The target is a YlxR domain-containing protein from Bacilli.

Target sequence, possibly a single domain of the protein: MKPRKIPMRKDIVTGEMVPKKELVRIVRTPEGNVILDPSNRANGRGAYISLSVDVAETAKKKRIFDKVFETKLEEQFYDELIAYVDHQAARKELFGDAK

Starting nanobody, numbered sequentially along the chain: EVQLVESGGGLVQPGGSLRLSCAASGRTSDILAMAWFRQAPGQEREFVAGIAVFTGKTLYADSVRGRFTNSRDNSKNTLYLQMNSLRAEDTAVYYCAASVGIRARSQEEPSDFDYWGQGTLVTVSS

Predicted starting complex, target first:
């Protein structure tokens, strides 16, 4: 009996395949907007990174999403991404994966 | 989903102050940004003030900068707008808005927001 398939996505900073629930999505919509989209509600082509402050900081330093989405992103967007990831990582440490 | 309920509107004299509240309920942990918009009779909905939830960074329309203060209570899912030195041209229905995403540029357009309250009327009149 085959186990249930767990959705996996590539972390575009590290190159590692990671369960989708452990990632955060950044998306470019058909209208051309780039959005931090943790709820996965925005339409468009997504790129993912791990919920890790180190990974998010690396994404900012290398401007990974500028390259992936072929557009210049404001530094404030990366700062918001890092703050979101930092908050989520701290919550996971305090409450674990069950919460 | 997310529900937003504004309160605190009313009649106030020019030069007066008023504090608006926006209570969020539902899946509020999904909210990444909130904002106030306003709409005067015969005009389009206009951005007033915005706030990013996790950094607390605020943005103000030029017409209200220095007079209005946008803030969130870190223990509640409530957005506040403190309006000081009110003028007749501040008369409008004020709307609270929220988004579950952060755009990679300023979020000052109504289309940048996913959820809206019903509005609260502010009248500045002698």
């Amino acid at each position: 009996m085959k186990p249930r398939k767990i959705p996996m996505r590539k972390d575009i900073v590290t190159g590692e395949m990671v369960p989708k629930k452990e990632l955060v999505r950044i998306v470019r919509t058909p209208e051309g907007n780039v959005i931090l989209d943790p709820s996965n509600r925005a339409n468009g082509r997504g790129a993912y990174i791990s919920l890790s402050v180190d990974v998010a900081e690396t994404a900012k330093k290398k401007r990974i999403f500028d390259k992936v989405f072929e557009t210049k992103l404001e530094e404030q967007f990366y700062d918001e991404l890092i703050a979101y990831v930092d908050h989520q990582a701290a919550r996971k440490e305090l409450f674990g994966d069950a919460k | 989903e997310v529900q937003l309920v504004e309160s605190g509107g009313g009649l106030v004299q020019p030069g007066g102050s008023l504090r608006l509240s926006c209570a969020a309920s539902g899946r509020t942990s999904d909210i990444l940004a909130m904002a106030w918009f306003r709409q005067a009779p015969g005009q389009e909905r206009e951005f007033v003030a915005g706030i990013a939830v996790f950094t607390g960074k605020t943005l103000y329309a030029d017409s209200v900068r220095g007079r209005f203060t946008n803030s969130r209570d870190n223990s509640k899912n409530t957005l506040y707008l403190q309006m000081n030195s009110l003028r007749a041209e501040d008369t409008a229905v004020y709307y609270c808005a929220a988004s579950v995403g952060i755009r990679a540029r300023s979020q000052e357009e109504p289309s940048d927001f996913d959820y809206w309250g019903q509005g609260t009327l502010v009248t500045v009149s002698s």

All structures and effects described here are model predictions, and none has been checked by experiment.

## Thr55 to His

The starting nanobody, our first parent, has no reliable pose on the target, so its contacts are unknown. What happens when Thr55 in its CDR2 loop becomes a larger histidine?

Prediction: The design is expected to bind more weakly. Its pose is also uncertain, leaving no contacts to explain why.

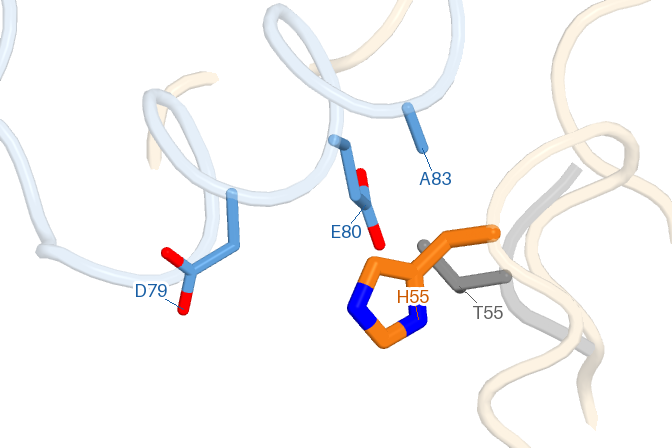
Thr55 to His, with the old side chain in gray, the new one in orange, and target Asp79, Glu80 and Ala83 in blue. Here and below, any dashes link polar atoms that lie close in one sampled model; a bond that most other predictions lack is treated as absent in the text.

## Phe54 to Trp

The neighboring CDR2 residue, Phe54, likewise has no known partners. How does the bigger ring system of tryptophan fare?

Prediction: Weaker binding is predicted. There is still no dependable pose from which to read a cause.

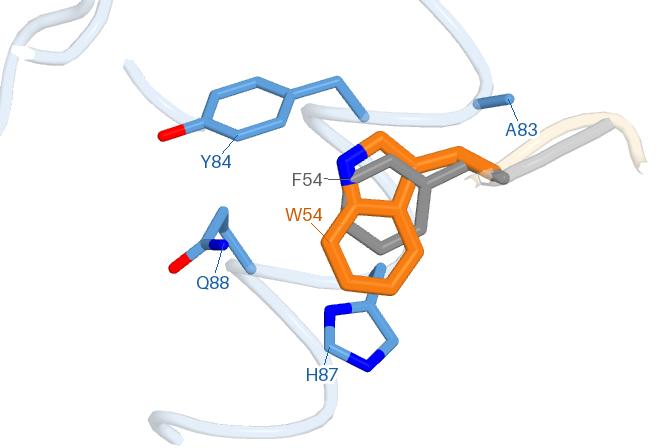
Phe54 to Trp, with target Ala83, Tyr84, His87 and Gln88.

## Gly101 to Val

Gly101, in the binder's CDR3, has no side chain and no established contacts. What does a branched, hydrophobic valine do here?

Prediction: This design is predicted to bind far more tightly and becomes the parent. A well-defined pose appears, with Val101 against target Ile35 and Asp37. Valine probably supplies a nonpolar surface and restrains a loop that glycine left flexible.

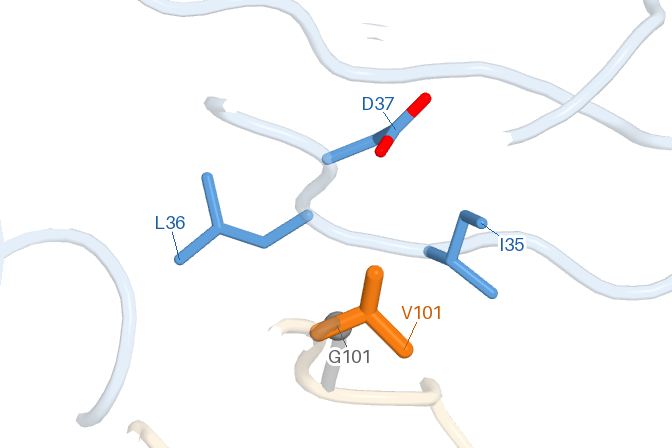
Gly101 to Val, with target Ile35, Leu36 and Asp37.

## Asp114 to Gly

In the new parent, Asp114 of CDR3 forms a salt bridge with Arg41 in a target loop. Does removing its side chain matter?

Prediction: Modelled binding is weaker. Gly114 makes no lasting contact, binder Val100 leaves target Arg41, and binder Leu32 leaves target Leu36. The aspartate may help hold its surroundings in place.

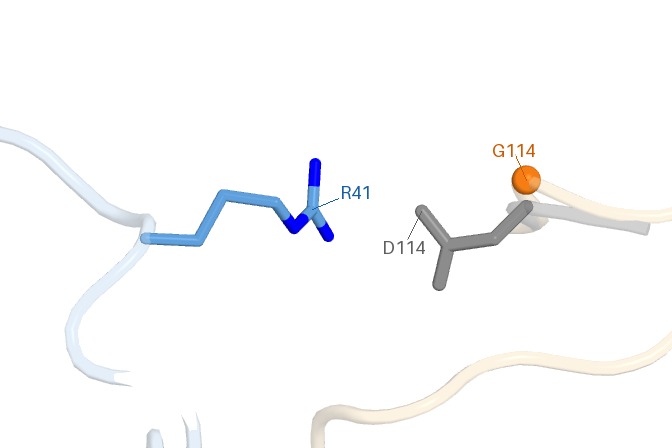
Asp114 to Gly, with target Arg41.

## Arg27 to Lys

Arg27 in CDR1 has no persistent contact with the target. What follows from exchanging one positive side chain for another?

Prediction: The design is expected to bind about as tightly as the parent, which stays. Lys27 also remains clear of the target, as fits a position outside the interface.

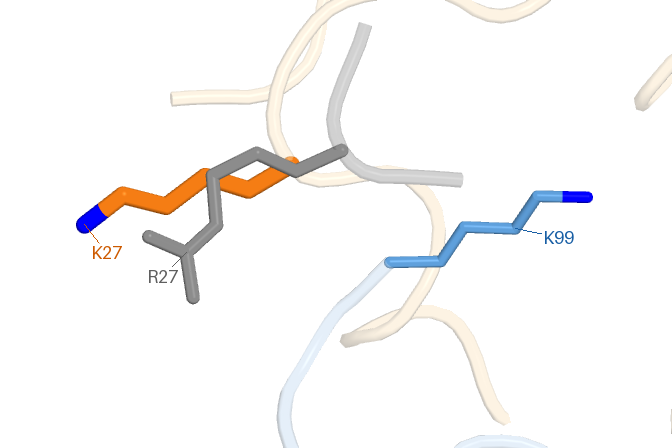
Arg27 to Lys, with target Lys99.

## Arg105 to Tyr

The binder's Arg105, in CDR3, only grazes Asn33 on a target strand. What is the effect of an aromatic tyrosine?

Prediction: Much weaker binding is predicted. Tyr105 does rest against Asn33, while binder Leu32 loses target Leu36. These changes do not readily explain so large a drop.

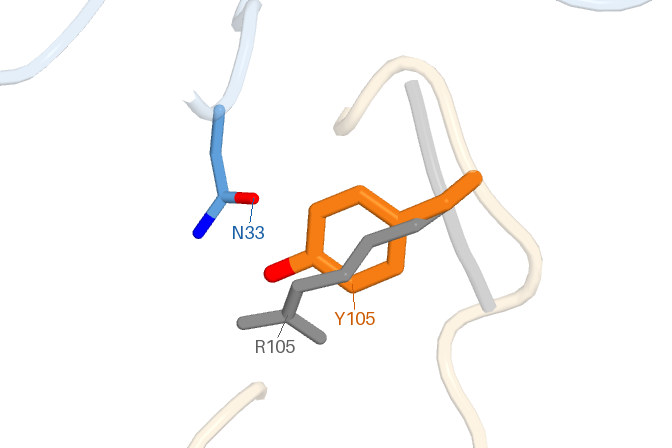
Arg105 to Tyr, with target Asn33.

## Phe54 to Glu

In the current parent, Phe54 lies against Ala83, Tyr84 and His87 on a target helix. How does a negatively charged glutamate compare?

Prediction: The design is predicted to bind more weakly. Glu54 keeps all three neighbors and hydrogen-bonds to His87. Elsewhere, binder Arg105 gains a hydrogen bond to target Asn33, and binder Leu32 loses target Leu36. The largely nonpolar patch probably suits a ring better than a charge, though the earlier tryptophan suggests that not every ring will do.

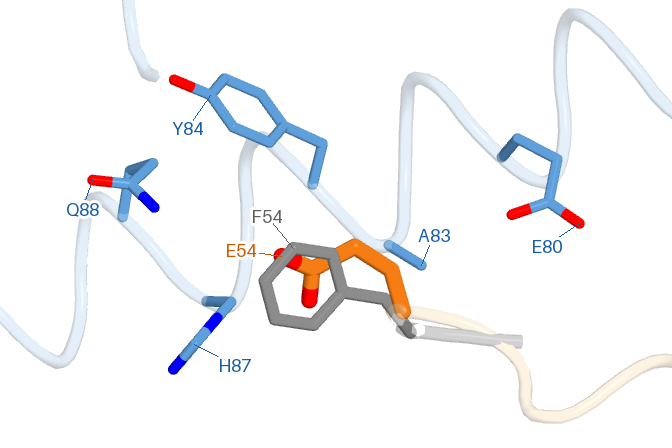
Phe54 to Glu, with target Glu80, Ala83, Tyr84, His87 and Gln88.

## Lys57 to Leu

Lys57 in CDR2 touches Gln76 on the target helix and hydrogen-bonds to it. What changes with a nonpolar leucine?

Prediction: Computed binding is about the same, so the lysine is kept. Leu57 still touches Gln76, suggesting that the hydrogen bond is dispensable.

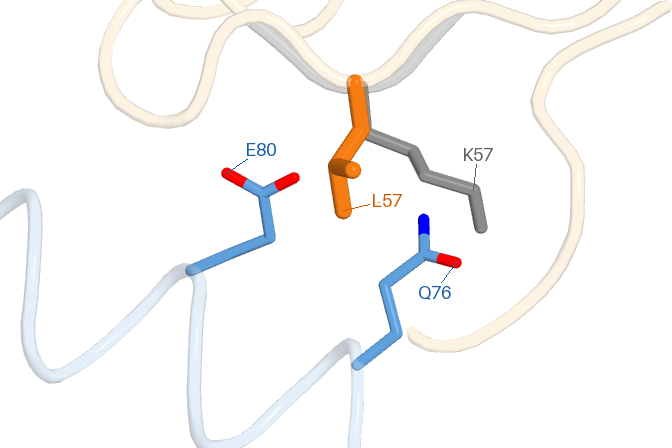
Lys57 to Leu, with target Gln76 and Glu80.

## Asp114 to Trp

Consider again the salt bridge from binder Asp114 to target Arg41. What if a large, uncharged tryptophan takes the aspartate's place?

Prediction: The design should bind about as tightly in the model, and the parent stands. Trp114 lies against Arg41. Aromatic rings pair well with arginine, so this contact may compensate for the salt bridge in a way that glycine cannot.

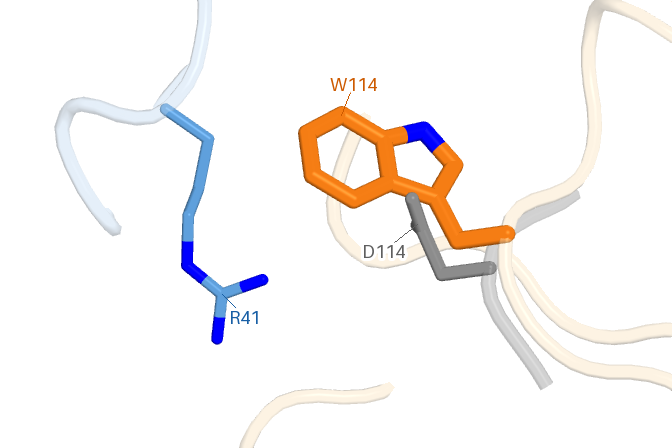
Asp114 to Trp, with target Arg41.

## Val101 to Tyr

Binder Val101 rests on target Ile35 and Asp37. How does the position respond to a much larger tyrosine?

Prediction: Little change in binding is expected, and valine stays. Tyr101 keeps both contacts and reaches target Ala42, but binder Val100 loses target Arg41. Gain and loss may cancel.

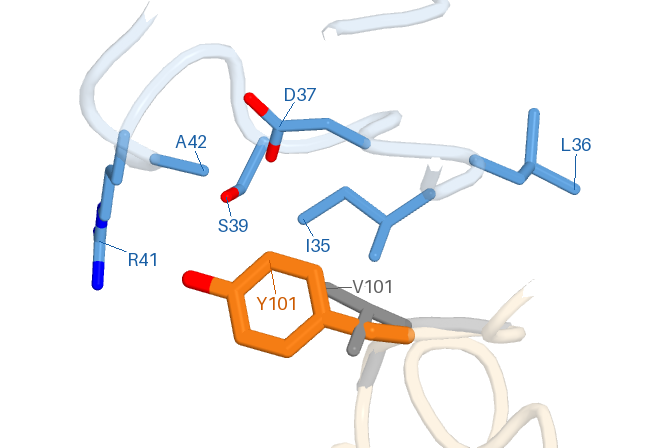
Val101 to Tyr, with target Ile35, Leu36, Asp37, Ser39, Arg41 and Ala42.

## Ile102 to Lys

Ile102 in CDR3 makes a backbone-to-backbone hydrogen bond with target Leu36 and nestles among Leu36, Phe77 and Glu80. What does a positive lysine do beside that glutamate?

Prediction: The design is predicted to bind far more weakly. Lys102 retains the backbone bond and touches Leu36 and Glu80, but loses Phe77 and forms no salt bridge. This spot between strand and helix probably needs hydrophobic bulk.

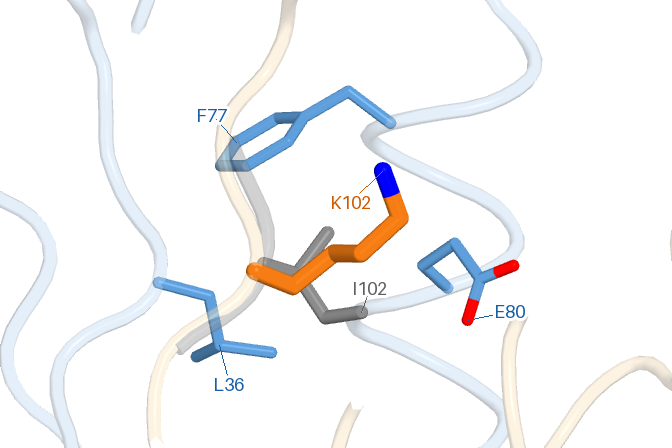
Ile102 to Lys, with target Leu36, Phe77 and Glu80.

## Ile102 to Glu

The parent still has Ile102 among target Leu36, Phe77 and Glu80. How does the opposite charge, a glutamate, behave?

Prediction: Modelled binding is again much weaker, and no reliable pose remains. Burying either charge here seems costly, and glutamate may also repel Glu80.

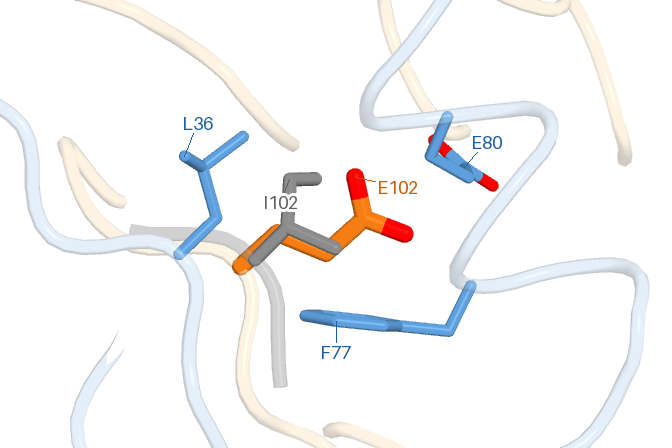
Ile102 to Glu, overlaid on the parent's pose, with target Leu36, Phe77 and Glu80.

## Thr55 to Lys

In the current parent, Thr55 sits against target Glu80 and hydrogen-bonds to it. What happens with a long, positive lysine?

Prediction: Far weaker binding is expected, and the pose becomes uncertain. Together with the earlier histidine, this suggests that a short hydroxyl side chain fits where larger ones do not, even with a complementary charge.

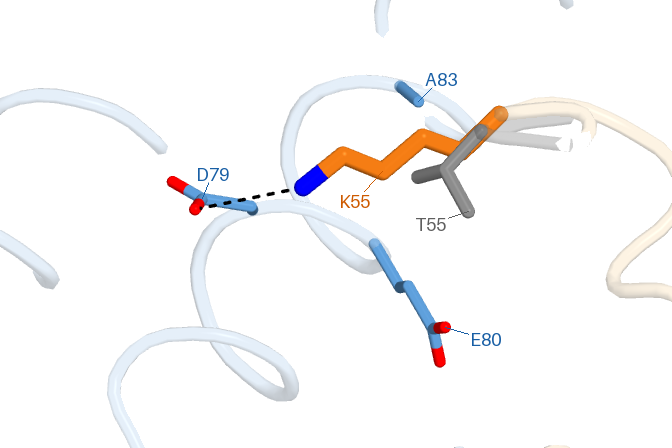
Thr55 to Lys, with target Asp79, Glu80 and Ala83.

## Asp114 to Pro

Binder Asp114 is still paired with target Arg41. What comes of substituting a rigid proline?

Prediction: This design is predicted to bind more weakly. Pro114 has no stable target contact, and binder Val100 and Val101 lose target Arg41 and Asp37, respectively. Like glycine, and unlike tryptophan, proline apparently offers nothing to replace the salt bridge.

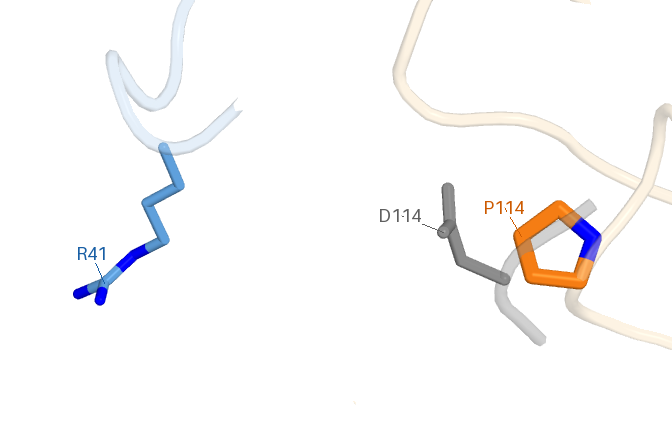
Asp114 to Pro, with target Arg41.

## Ala52 to Ser

Ala52 in CDR2 just brushes target Glu80. What difference does the added hydroxyl of serine make?

Prediction: Much tighter binding is predicted, and this design becomes the parent. Ser52 hydrogen-bonds to Glu80, which binder Thr55 also engages. The hydroxyl probably gives the carboxylate another partner while adding very little bulk.

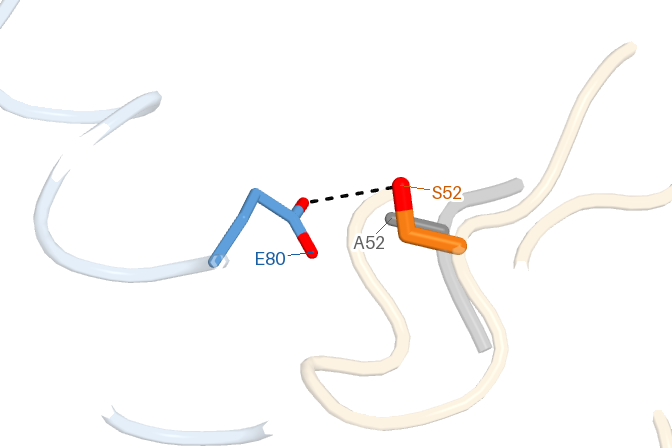
Ala52 to Ser, with target Glu80.

## Arg103 to Tyr

Arg103 in CDR3 leans on Ile35 of the target strand. How does tyrosine compare here?

Prediction: The design is expected to bind more tightly and takes over as parent. Tyr103 covers both Ile35 and target Asn33. A flat, uncharged ring likely suits the hydrophobic isoleucine better than a flexible, charged chain.

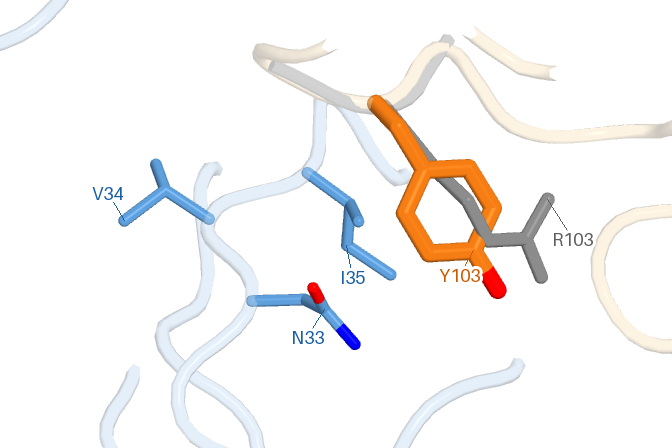
Arg103 to Tyr, with target Asn33, Val34 and Ile35.

## Val101 to His

Binder Val101 still contacts target Ile35 and Asp37. What does the polar ring of histidine bring?

Prediction: Computed binding is essentially unchanged, so valine remains. His101 keeps both contacts and hydrogen-bonds to Asp37, but binder Asp114 loses its salt bridge to target Arg41, perhaps offsetting the gain. Valine, tyrosine and histidine all seem to cover this surface adequately.

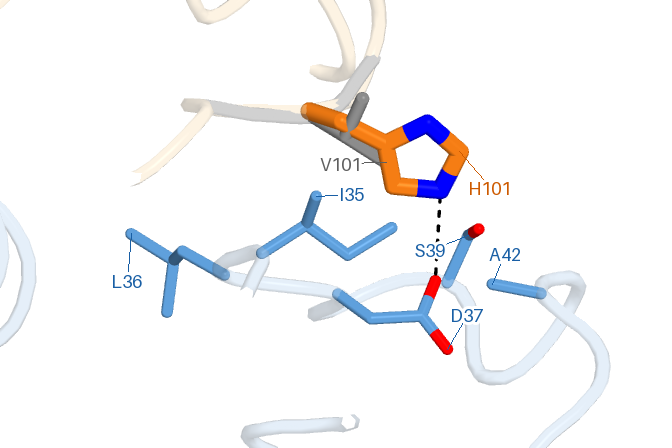
Val101 to His, with target Ile35, Leu36, Asp37, Ser39 and Ala42.

## Leu32 to Gly

Leu32 in CDR1 touches target Leu36, Pro38 and Tyr84. What happens when glycine leaves that space empty?

Prediction: The design is predicted to bind far more weakly. Gly32 holds no lasting contact, and binder Val100, Val101 and Ile102 lose target Arg41, Asp37 and Phe77, respectively. Leucine probably both fills a hydrophobic patch and braces CDR3.

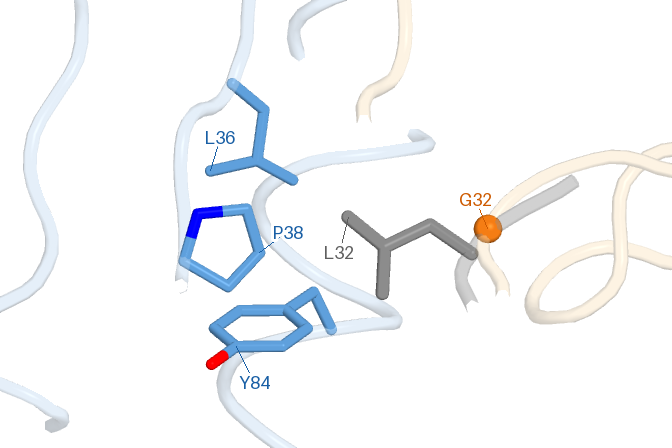
Leu32 to Gly, with target Leu36, Pro38 and Tyr84.

## What the predictions favor

The best design carries Gly101 to Val, Ala52 to Ser and Arg103 to Tyr. It has a well-defined modelled interface and is predicted to bind far more tightly than the starting nanobody.

Its sequence is: EVQLVESGGGLVQPGGSLRLSCAASGRTSDILAMAWFRQAPGQEREFVAGISVFTGKTLYADSVRGRFTNSRDNSKNTLYLQMNSLRAEDTAVYYCAASVVIYARSQEEPSDFDYWGQGTLVTVSS

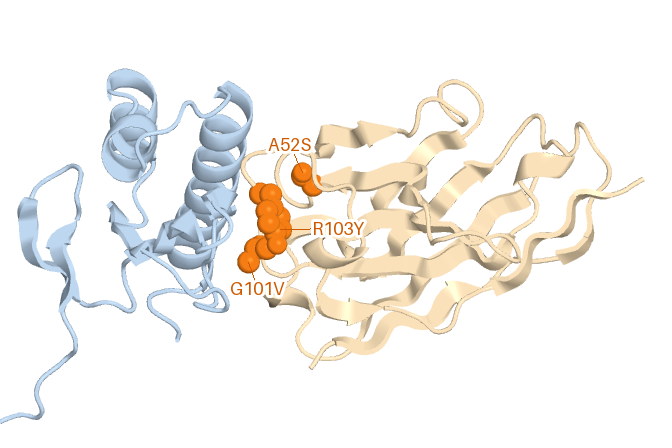
The final complex, with the target in pale blue, the binder in pale orange, and side chains that differ from the start as orange spheres.

The predictions favor a CDR3 that runs along the target strand, with backbone hydrogen bonds from binder Ile102 to target Leu36 and from binder Ala104 to target Val34. Hydrophobic side chains at binder positions 32 and 102 fill the space between strand and helix. Position 101 needs a side chain to cover target Ile35 and Asp37 but accepts several, while 103 prefers tyrosine to arginine. Position 105 prefers arginine, which in the final design hydrogen-bonds to target Asn33.

On the target helix, Glu80 is best met by small hydroxyl side chains at binder positions 52 and 55, and the patch around Tyr84 by phenylalanine at 54. Target Arg41 favors a partner at binder position 114, either aspartate or tryptophan. Binder positions 27 and 57 tolerate the substitutions tried.

The predictions argue against charges at binder position 102, larger residues at 55, glutamate or tryptophan at 54, tyrosine at 105, glycine at 32, 101 or 114, and proline at 114.